# Reshaping a nanobody interface with a DsbA family protein

The starting design is a nanobody (VHH) modelled against a largely helical face of a DsbA family protein from Pseudomonadota.

Target sequence: MDKDKNVIYVGDPMCSWCYGFANTIRGLRDLFGARVRFRLVMGGLRPDGTHIADDQYTGFLRGHWAEVGQRTGQPFRFDILKRTGWVYDTEKACRAVVAMRRIDPQAEWDYFAAAQKGFYHDNHDPNDPRSYARLAHALGVSESDFLAAYQGEDAIGETQQDFAWARQIGVSSFPTVVLQDAKGLRALTVGYRPLEILQPLMAQWLDG

Starting design: EVQLVESGGGLVQAGGSLRLSCVASGITLDGNIVAWYRQPPGNERDWVATIYGDSTYYADSVKGRFTVSRDNAKNTLYLQMNSLEPEDTATYYCWDDEYNIWGQGTLVTVSS

Folding the sequences together gives this model.
């Protein structure tokens, strides 16, 4: 409806607070998606991550995820934390979302949510491209088409463009929601906030 | 124990209809990506339809003819197949992403 306004969500599928924010952003899209365009931008929480999951690090993550779950109500499971050897590099998950965006932009938001659930709930290996391809296939994109895009220079480049854009506008923590209109950019939220807090702010921005 | 059990397959004339069911136990289908796949005789397994939350997705070959749905109270996935064609002949499988688990399959044969 409003061609001159955008709501821009900067997030990362392997950011715990972004997973905690899943119901809030879905609620905002459900309530306002007919009035304003919502855009998803990959933020790159740990795009150069080299830390290999070991017992000490996964113990830290377990405590942190439990806190996020308690505060947000999002269901976390900890099976992935019983597996060692995977690398906490969030670029791979971000690039999977960008690959889907390039193939079927209508599935991008569902794919982002599915990738989050895969890591935080369903014990999907975040470094295994076949885990991402299986999710894409279930959303109607063949595994071979997905893998070709995922490994291609265009998806790699667009992922880096998302990261660069987020940094250029000053976004370095996630989730962040930015409102864009003729006056420029301003934050709706930096960090998690529940839907009941953000909903009236969105309505006021759109009505005014 | 996690199980998916398909039923409702059979022999049907071209132009006919069938409804397949997939009953889940040990997991809750609501909130998962849940899908139907099919394997035609002598061919690889093909994706057919998916339900995830309020979103549904369909292969081009079945759009307008097949409808996927989920009954959360019965923890059951359905595939309503209308205007069946001989090319729809296959073993149909239910799949759930949480455990990457498959049912045993139910055979659908469409005669011309």
């Amino acid at each position: 409806m409003d061609k001159d306004k955008n709501v821009i969500y900067v997030g990362d599928p392997m950011c715990s607070w972004c997973y905690g924010f899943a119901n809030t952003i879905r609620g905002l899209r459900d309530l306002f998606g007919a009035r304003v365009r919502f855009r998803l931008v990959m933020g790159g929480l740990r795009p150069d991550g080299t830390h290999i999951a070991d017992d000490q690090y996964t113990g830290f993550l377990r405590g942190h995820w439990a806190e996020v779950g308690q505060r947000t109500g999002q269901p976390f499971r900890f099976d992935i934390l019983k597996r060692t050897g995977w690398v906490y590099d969030t670029e791979k998950a971000c690039r999977a979302v960008v690959a889907m965006r390039r193939i079927d932009p209508q599935a991008e938001w569902d794919y982002f949510a599915a990738a989050q659930k895969g890591f935080y709930h369903d014990n999907h290996d975040p470094n295994d491209p076949r885990s991402y391809a299986r999710l894409a296939h279930a959303l109607g994109v063949s595994e071979s088409d997905f893998l070709a895009a995922y490994q291609g220079e265009d998806a790699i480049g667009e992922t880096q463009q998302d990261f660069a854009w987020a940094r250029q506008i000053g976004v370095s923590s996630f989730p962040t929601v930015v409102l864009q209109d003729a006056k420029g950019l301003r934050a709706l939220t930096v960090g998690y906030r529940p839907l009941e807090i953000l909903q009236p702010l969105m309505a006021q921005w759109l009505d005014g | 124990e996690v199980q998916l059990v398909e039923s409702g397959g059979g022999l049907v004339q071209a132009g006919g209809s069938l409804r397949l069911s997939c009953v889940a136990s040990g997991i809750t289908l609501d909130g998962n990506i849940v899908a139907w796949y099919r394997q035609p005789p002598g061919n690889e397994r093909d994706w057919v339809a998916t339900i995830y939350g309020d979103s549904t997705y369909y292969a081009d070959s079945v759009k307008g003819r097949f409808t996927v749905s989920r009954d959360n109270a019965k923890n059951t996935l359905y595939l309503q197949m209308n205007s069946l064609e001989p090319e729809d002949t296959a073993t149909y499988y239910c799949w759930d992403d949480e455990y990457n688990i498959w049912g045993q399959g139910t055979l659908v044969t469409v005669s011309s």

All structures and binding changes here are computed predictions, unconfirmed by measurement. Numbering runs sequentially along each chain, not by an antibody scheme, and residues are the nanobody's unless marked as the target's.

In CDR2, Tyr52, Ser55 and Tyr57 gather around target Asp110, while Thr50 joins framework Trp47 against target Ala138. Asn32 in CDR1 hydrogen-bonds to target Lys117. In CDR3, Trp95 and Asn100 rest on target Arg134. Asp97 and Glu98 form salt bridges with target Lys117 and Arg77 respectively, and both lie near target Asp122.

Each candidate is made from the working design, the best so far.

## Leucine in place of Tyr52

Problem: Does leucine at this CDR2 position outperform the starting tyrosine?

Solution: No, it is predicted to underperform. Tyr52 lies against target Asp110 and Ala114, and the candidate has no reliable pose. Leucine probably cannot cover this helical surface as a flat ring does.

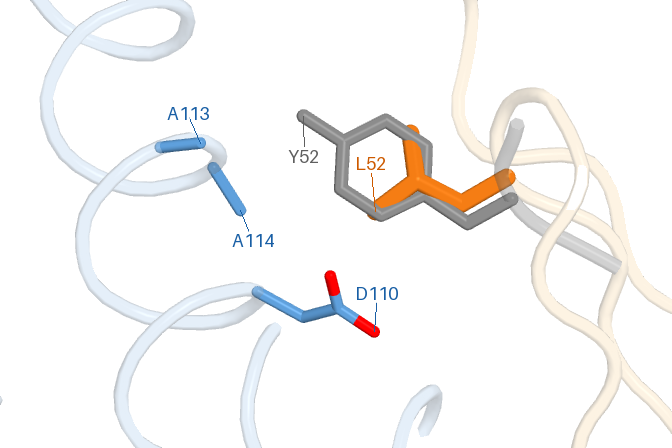
Leucine (orange) in place of Tyr52 (gray), with target Asp110, Ala113 and Ala114 (blue). Dashes in these pictures mark polar contacts in a single prediction; the text follows the consensus of the predictions, so the two can differ.

## Asparagine in place of Glu98

Problem: Would this CDR3 candidate outcompete the working design?

Solution: No, it is expected to lose. Glu98 pairs with target Arg77 and leans on target Asp122 despite their like charges. Asparagine's placement is uncertain, but it may be too short to keep these contacts.

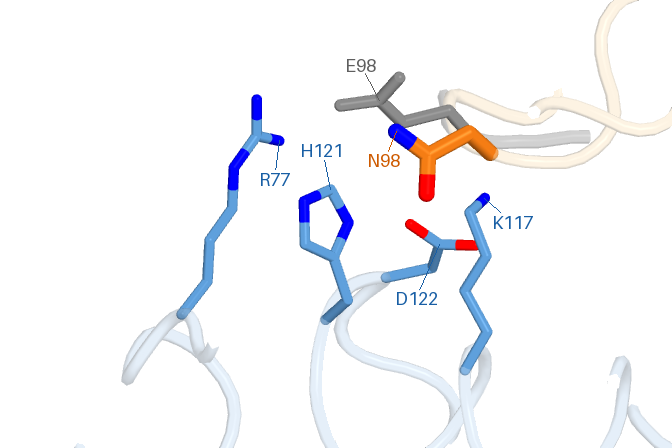
Asparagine in place of Glu98, overlaid on the earlier pose near target Arg77 and Asp122.

## Glutamine in place of Asn32, asparagine in place of Thr50

Problem: What are these substitutions likely to do to binding?

Solution: The prediction is that they diminish it. Asn32 hydrogen-bonds to target Lys117, and Thr50 to the backbone of target Ala138. Both replacements remain polar, yet no clear pose emerges, so length or shape may matter at either site.

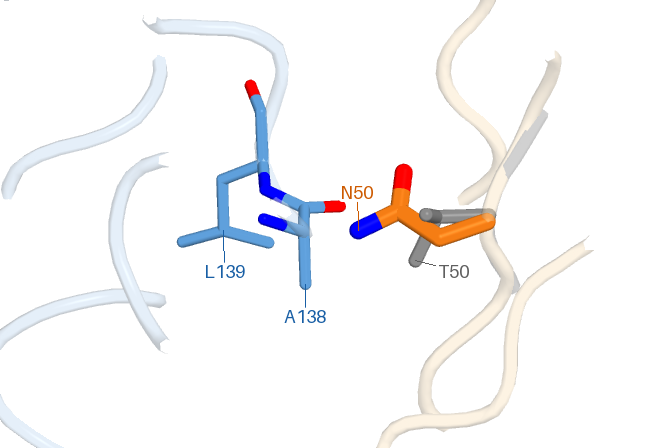
Asparagine in place of Thr50, overlaid on the earlier pose near target Ala138 and Leu139.

## Proline in place of Gly31, serine in place of Asp97

Problem: Should this pair go into affinity maturation?

Solution: Yes, it greatly boosts predicted binding, and both substitutions enter the working design. Position 97 trades its salt bridge to target Lys117 for a backbone hydrogen bond to target His124. Neutral serine plausibly relieves repulsion from target Asp122.

In CDR1, Gly31 only grazes target Lys117 and proline makes no lasting contact, though it might stiffen the loop. Trp47 loses contact with target Leu139. This candidate cannot separate the two substitutions' contributions.

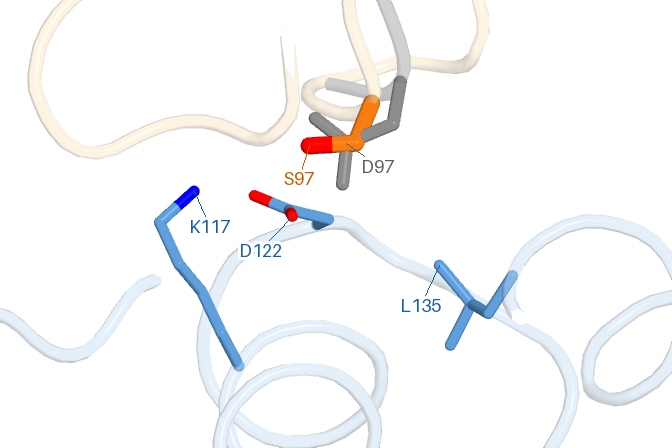
Serine in place of Asp97, with target Lys117, Asp122 and Leu135.

## Glutamine in place of Ser55, threonine in place of Ser97

Problem: Is it fair to say this candidate outperforms the working design?

Solution: No, it is predicted to underperform badly. Ser55 hydrogen-bonds to target Asp110, and Ser97's backbone to target His124. Extra bulk may crowd either site, but there is no dependable pose to confirm this.

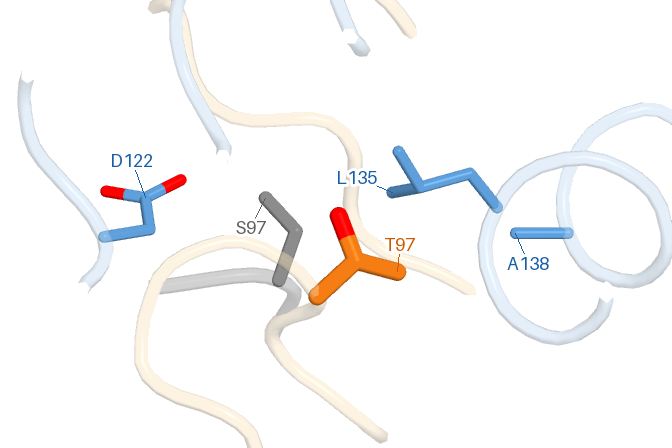
Threonine in place of Ser97, overlaid on the earlier pose near target Asp122 and Leu135.

## Leucine in place of Asn32, threonine in place of Ser55

Problem: Would this candidate beat the working design to the target?

Solution: No, it is expected to lose by a wide margin, and its pose is unresolved. Leucine's side chain cannot replace Asn32's hydrogen bond to target Lys117. Threonine keeps a hydroxyl, but its methyl might disturb the bond to target Asp110.

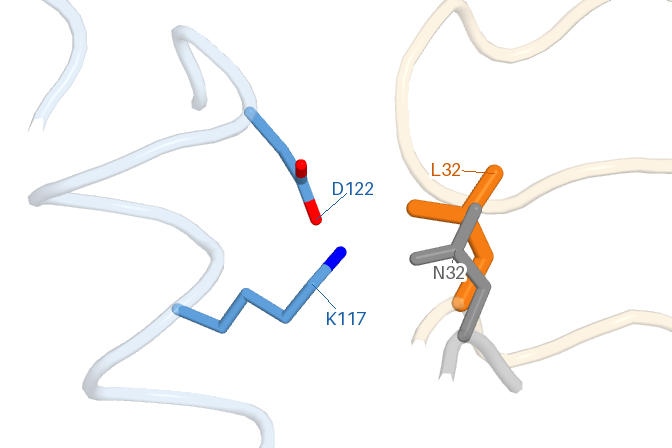
Leucine in place of Asn32, with target Lys117 and Asp122.

## Arginine in place of Thr50, phenylalanine in place of Tyr57

Problem: How is binding likely to respond to these CDR2 substitutions?

Solution: Predicted binding falls sharply, with no settled pose. Thr50 sits against target Ala138, where arginine may not fit. Phenylalanine could still rest on target Ala107 and Leu139, but lacks the hydroxyl that Tyr57 offers target Asp110.

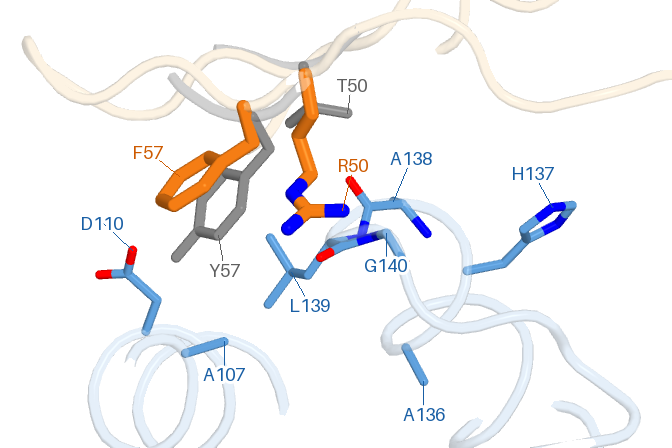
Arginine in place of Thr50 and phenylalanine in place of Tyr57, overlaid on the earlier pose near target Asp110 and Ala138.

## Arginine in place of Asn32, threonine in place of Ser97

Problem: Do these substitutions belong in affinity maturation?

Solution: No, they severely undermine modelled binding. Arginine would put a positive charge beside Asn32's partner, target Lys117, while threonine adds a branch near target His124. The candidate cannot be placed reliably, and either could be responsible.

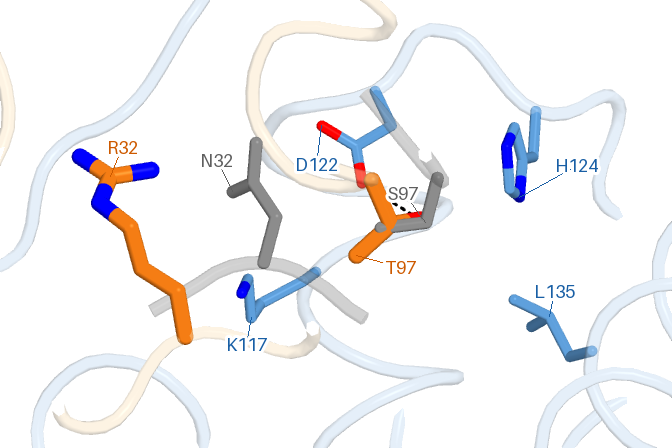
Arginine in place of Asn32 and threonine in place of Ser97, with target Lys117, Asp122 and His124.

## Tyrosine in place of Glu98, lysine in place of Tyr99

Problem: Does this CDR3 candidate outperform the working design?

Solution: Yes, it is predicted to, and both substitutions are kept. Previously, Glu98 and Tyr99 both engage target Arg77. Now Tyr98 lies against target Arg77, His121 and Asp122 and hydrogen-bonds to target Asp79. Lys99 forms a salt bridge with that same Asp79 and a backbone-to-backbone hydrogen bond with target Asp122.

Ser97 also gains a hydrogen bond to target Asp122, and Tyr52 reaches target Ala113. Together, removing an acid and adding a base probably suits these aspartates.

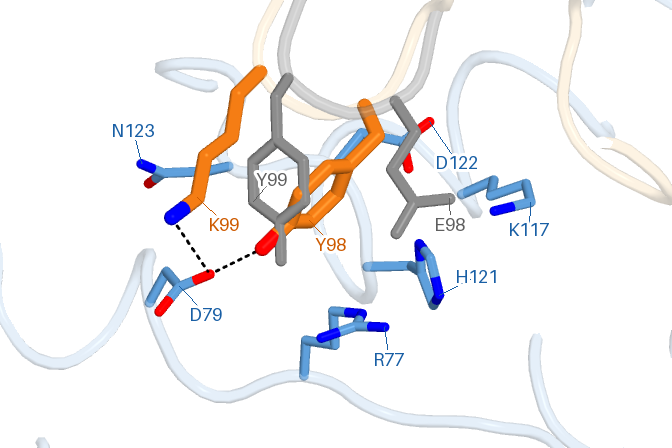
Tyrosine in place of Glu98 and lysine in place of Tyr99, with target Arg77, Asp79 and Asp122.

## Alanine in place of Tyr52, arginine in place of Tyr57

Problem: Would this candidate outcompete the working design?

Solution: No, it is expected to lose heavily. Both tyrosines' contacts around target Asp110 disappear. Ala52 has no steady partner, while Arg57 pairs with target Asp104 and bonds to the backbone of target Leu139.

Framework Tyr37 gains a hydrogen bond to target Ala138, but Asn32 releases target Lys117 and Tyr98 leaves target His121. The new bonds apparently cannot repay these losses.

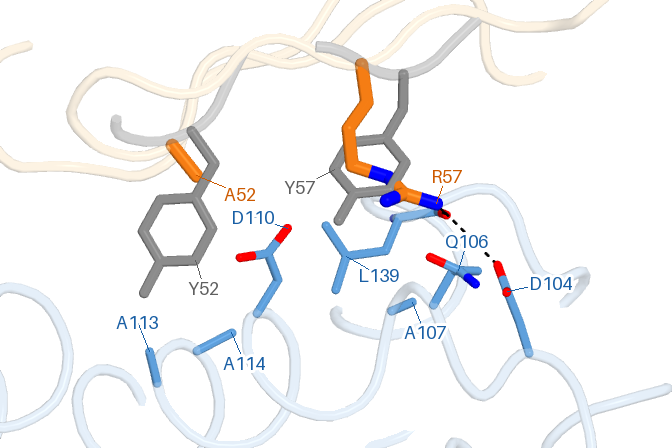
Alanine in place of Tyr52 and arginine in place of Tyr57, with target Asp104, Asp110 and Leu139.

## Threonine in place of Ser97

Problem: What is this substitution likely to do alone?

Solution: It greatly diminishes predicted binding. Threonine keeps the hydrogen bonds to target Asp122 and His124, but the nanobody shifts. Lys99 loses its salt bridge to target Asp79 and its backbone bond to target Asp122, and Trp47 loses a hydrogen bond to target Ala138. One extra methyl seems enough to unsettle distant contacts.

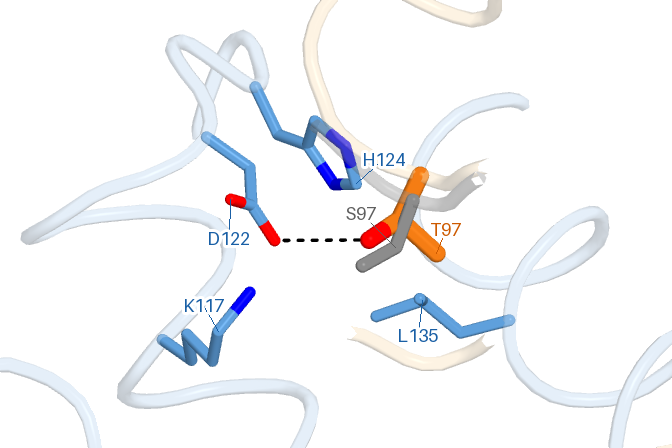
Threonine in place of Ser97, with target Asp122, His124 and Leu135.

## Valine in place of Ile33

Problem: Should this CDR1 substitution go into affinity maturation?

Solution: Yes, it boosts computed binding and joins the working design. Ile33 rests on target Ala114, whereas valine only brushes target Ala114, Ala138 and Leu139. Trp95 also loses contact with target Arg134. These contacts do not explain the gain.

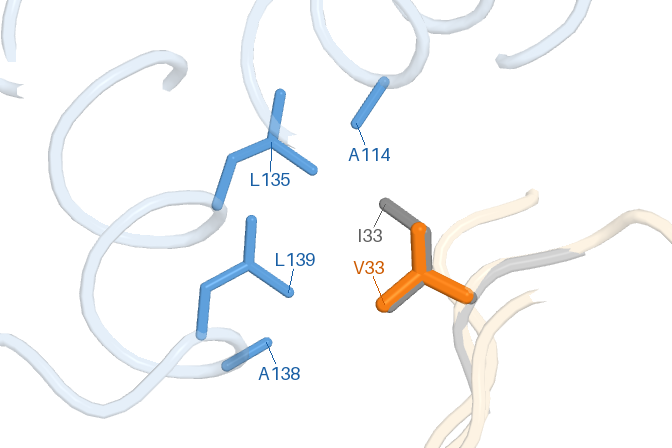
Valine in place of Ile33, with target Ala114, Ala138 and Leu139.

## Arginine in place of Asn32, phenylalanine in place of Tyr57

Problem: Is it accurate to say this pairing outperforms the working design?

Solution: No, it is predicted to fall far short, and no trustworthy pose emerges. The hydrogen bonds from Asn32 to target Lys117 and from Tyr57 to target Asp110 are probably lost, though their separate costs are unknown.

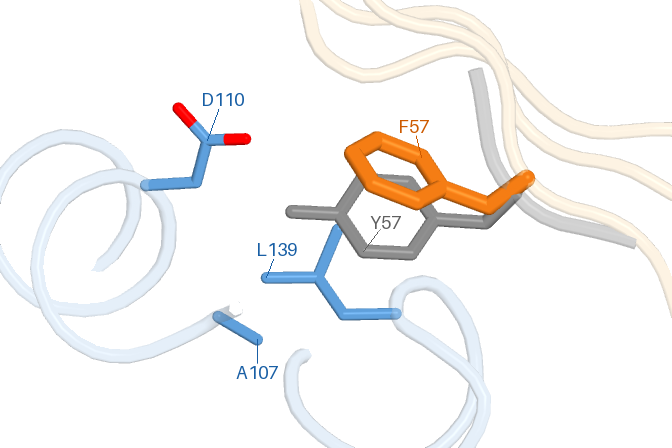
Phenylalanine in place of Tyr57, overlaid on the earlier pose near target Ala107, Asp110 and Leu139.

## Serine in place of Thr50, aspartate in place of Tyr52

Problem: Would this candidate win against the working design?

Solution: No, it is expected to trail far behind, with its placement uncertain. Serine lacks the methyl that may help Thr50 sit against target Ala138. Aspartate removes the ring covering target Asp110, Ala113 and Ala114, and may repel the first of these.

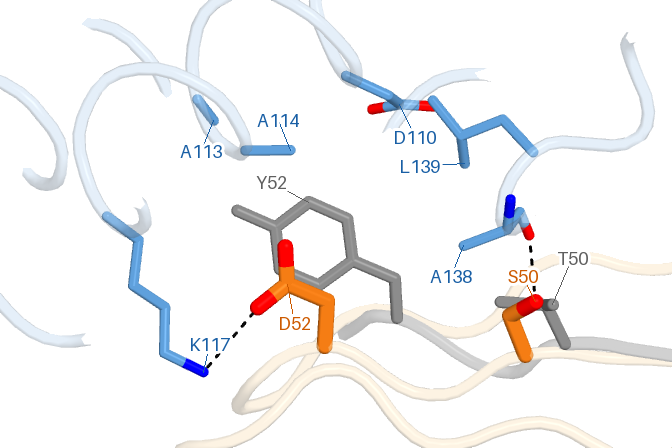
Serine in place of Thr50 and aspartate in place of Tyr52, with target Asp110, Ala114 and Ala138.

## Tyrosine in place of Pro31, arginine in place of Lys99

Problem: What effect on binding is likely here?

Solution: Predicted binding diminishes. Tyrosine, like proline, only skims target Lys117. Arginine keeps lysine's salt bridge to target Asp79 and its backbone bond to target Asp122, but no longer nestles against the former. So small a contact change leaves the cause unclear.

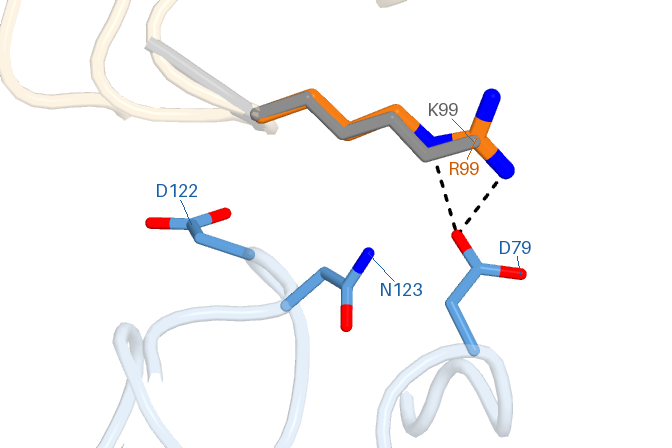
Arginine in place of Lys99, with target Asp79, Asp122 and Asn123.

## Isoleucine in place of Asn32, tyrosine in place of Asn100

Problem: Should affinity maturation take up this pair?

Solution: No, it strongly undermines predicted binding and leaves no clear pose. Isoleucine's side chain cannot hydrogen-bond to target Lys117, and tyrosine may be too bulky where Asn100 meets target Arg134.

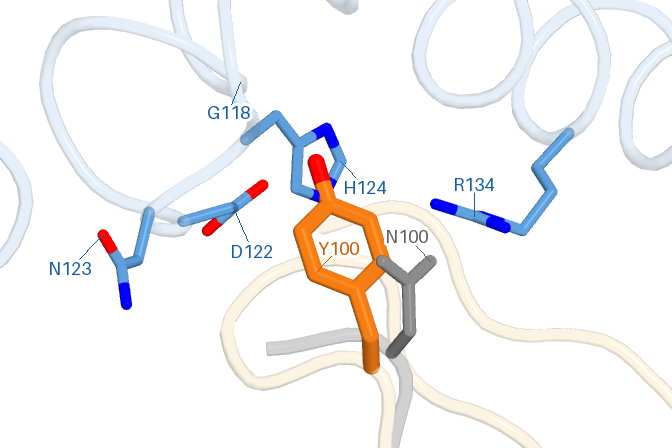
Tyrosine in place of Asn100, overlaid on the earlier pose near target His124 and Arg134.

## Aspartate in place of Ser97

Problem: Does restoring the starting residue outperform the working design?

Solution: No, it is predicted to do far worse, and the pose becomes uncertain. Serine hydrogen-bonds to target Asp122, which aspartate would probably repel. This isolated reversal suggests that serine matters in its own right, even with Pro31 present.

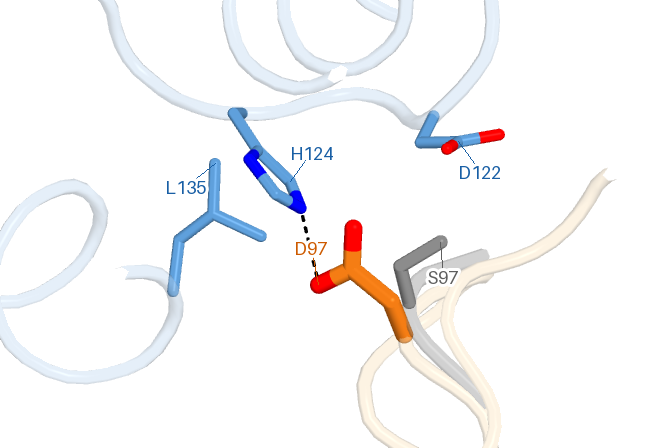
Aspartate in place of Ser97, with target Asp122, His124 and Leu135.

## What this target wants from a binder

The best design carries Pro31, Val33, Ser97, Tyr98 and Lys99. It is predicted to bind far better than the start, with a confidently modelled interface.

Final design: EVQLVESGGGLVQAGGSLRLSCVASGITLDPNVVAWYRQPPGNERDWVATIYGDSTYYADSVKGRFTVSRDNAKNTLYLQMNSLEPEDTATYYCWDSYKNIWGQGTLVTVSS

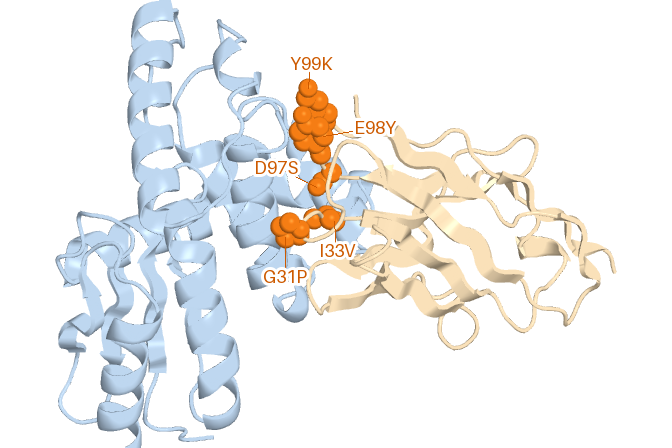
The final complex, with the target pale blue, the nanobody pale orange and side chains that differ from the start as orange spheres.

Along the helices, the predictions favor aromatic rings and small hydrogen-bonding side chains. Tyr52 and Tyr57 cover the surface around target Asp110, which accepts hydrogen bonds from Ser55 and Tyr57. Trp47, Thr50 and Trp95 surround target Ala138, Asn32 offers target Lys117 a neutral polar partner, and valine is preferred to isoleucine at 33.

Near target Asp79 and Asp122, they favor a less acidic CDR3: small, neutral serine at 97, followed by aromatic Tyr98 and positive Lys99 as a pair.

They disfavor aspartate or threonine at 97 and loss of the ring at 52. Candidates altering Asn32, Thr50, Ser55 or Tyr57 also fare worse, though each carries two substitutions, so the case for keeping any one of those residues is less certain.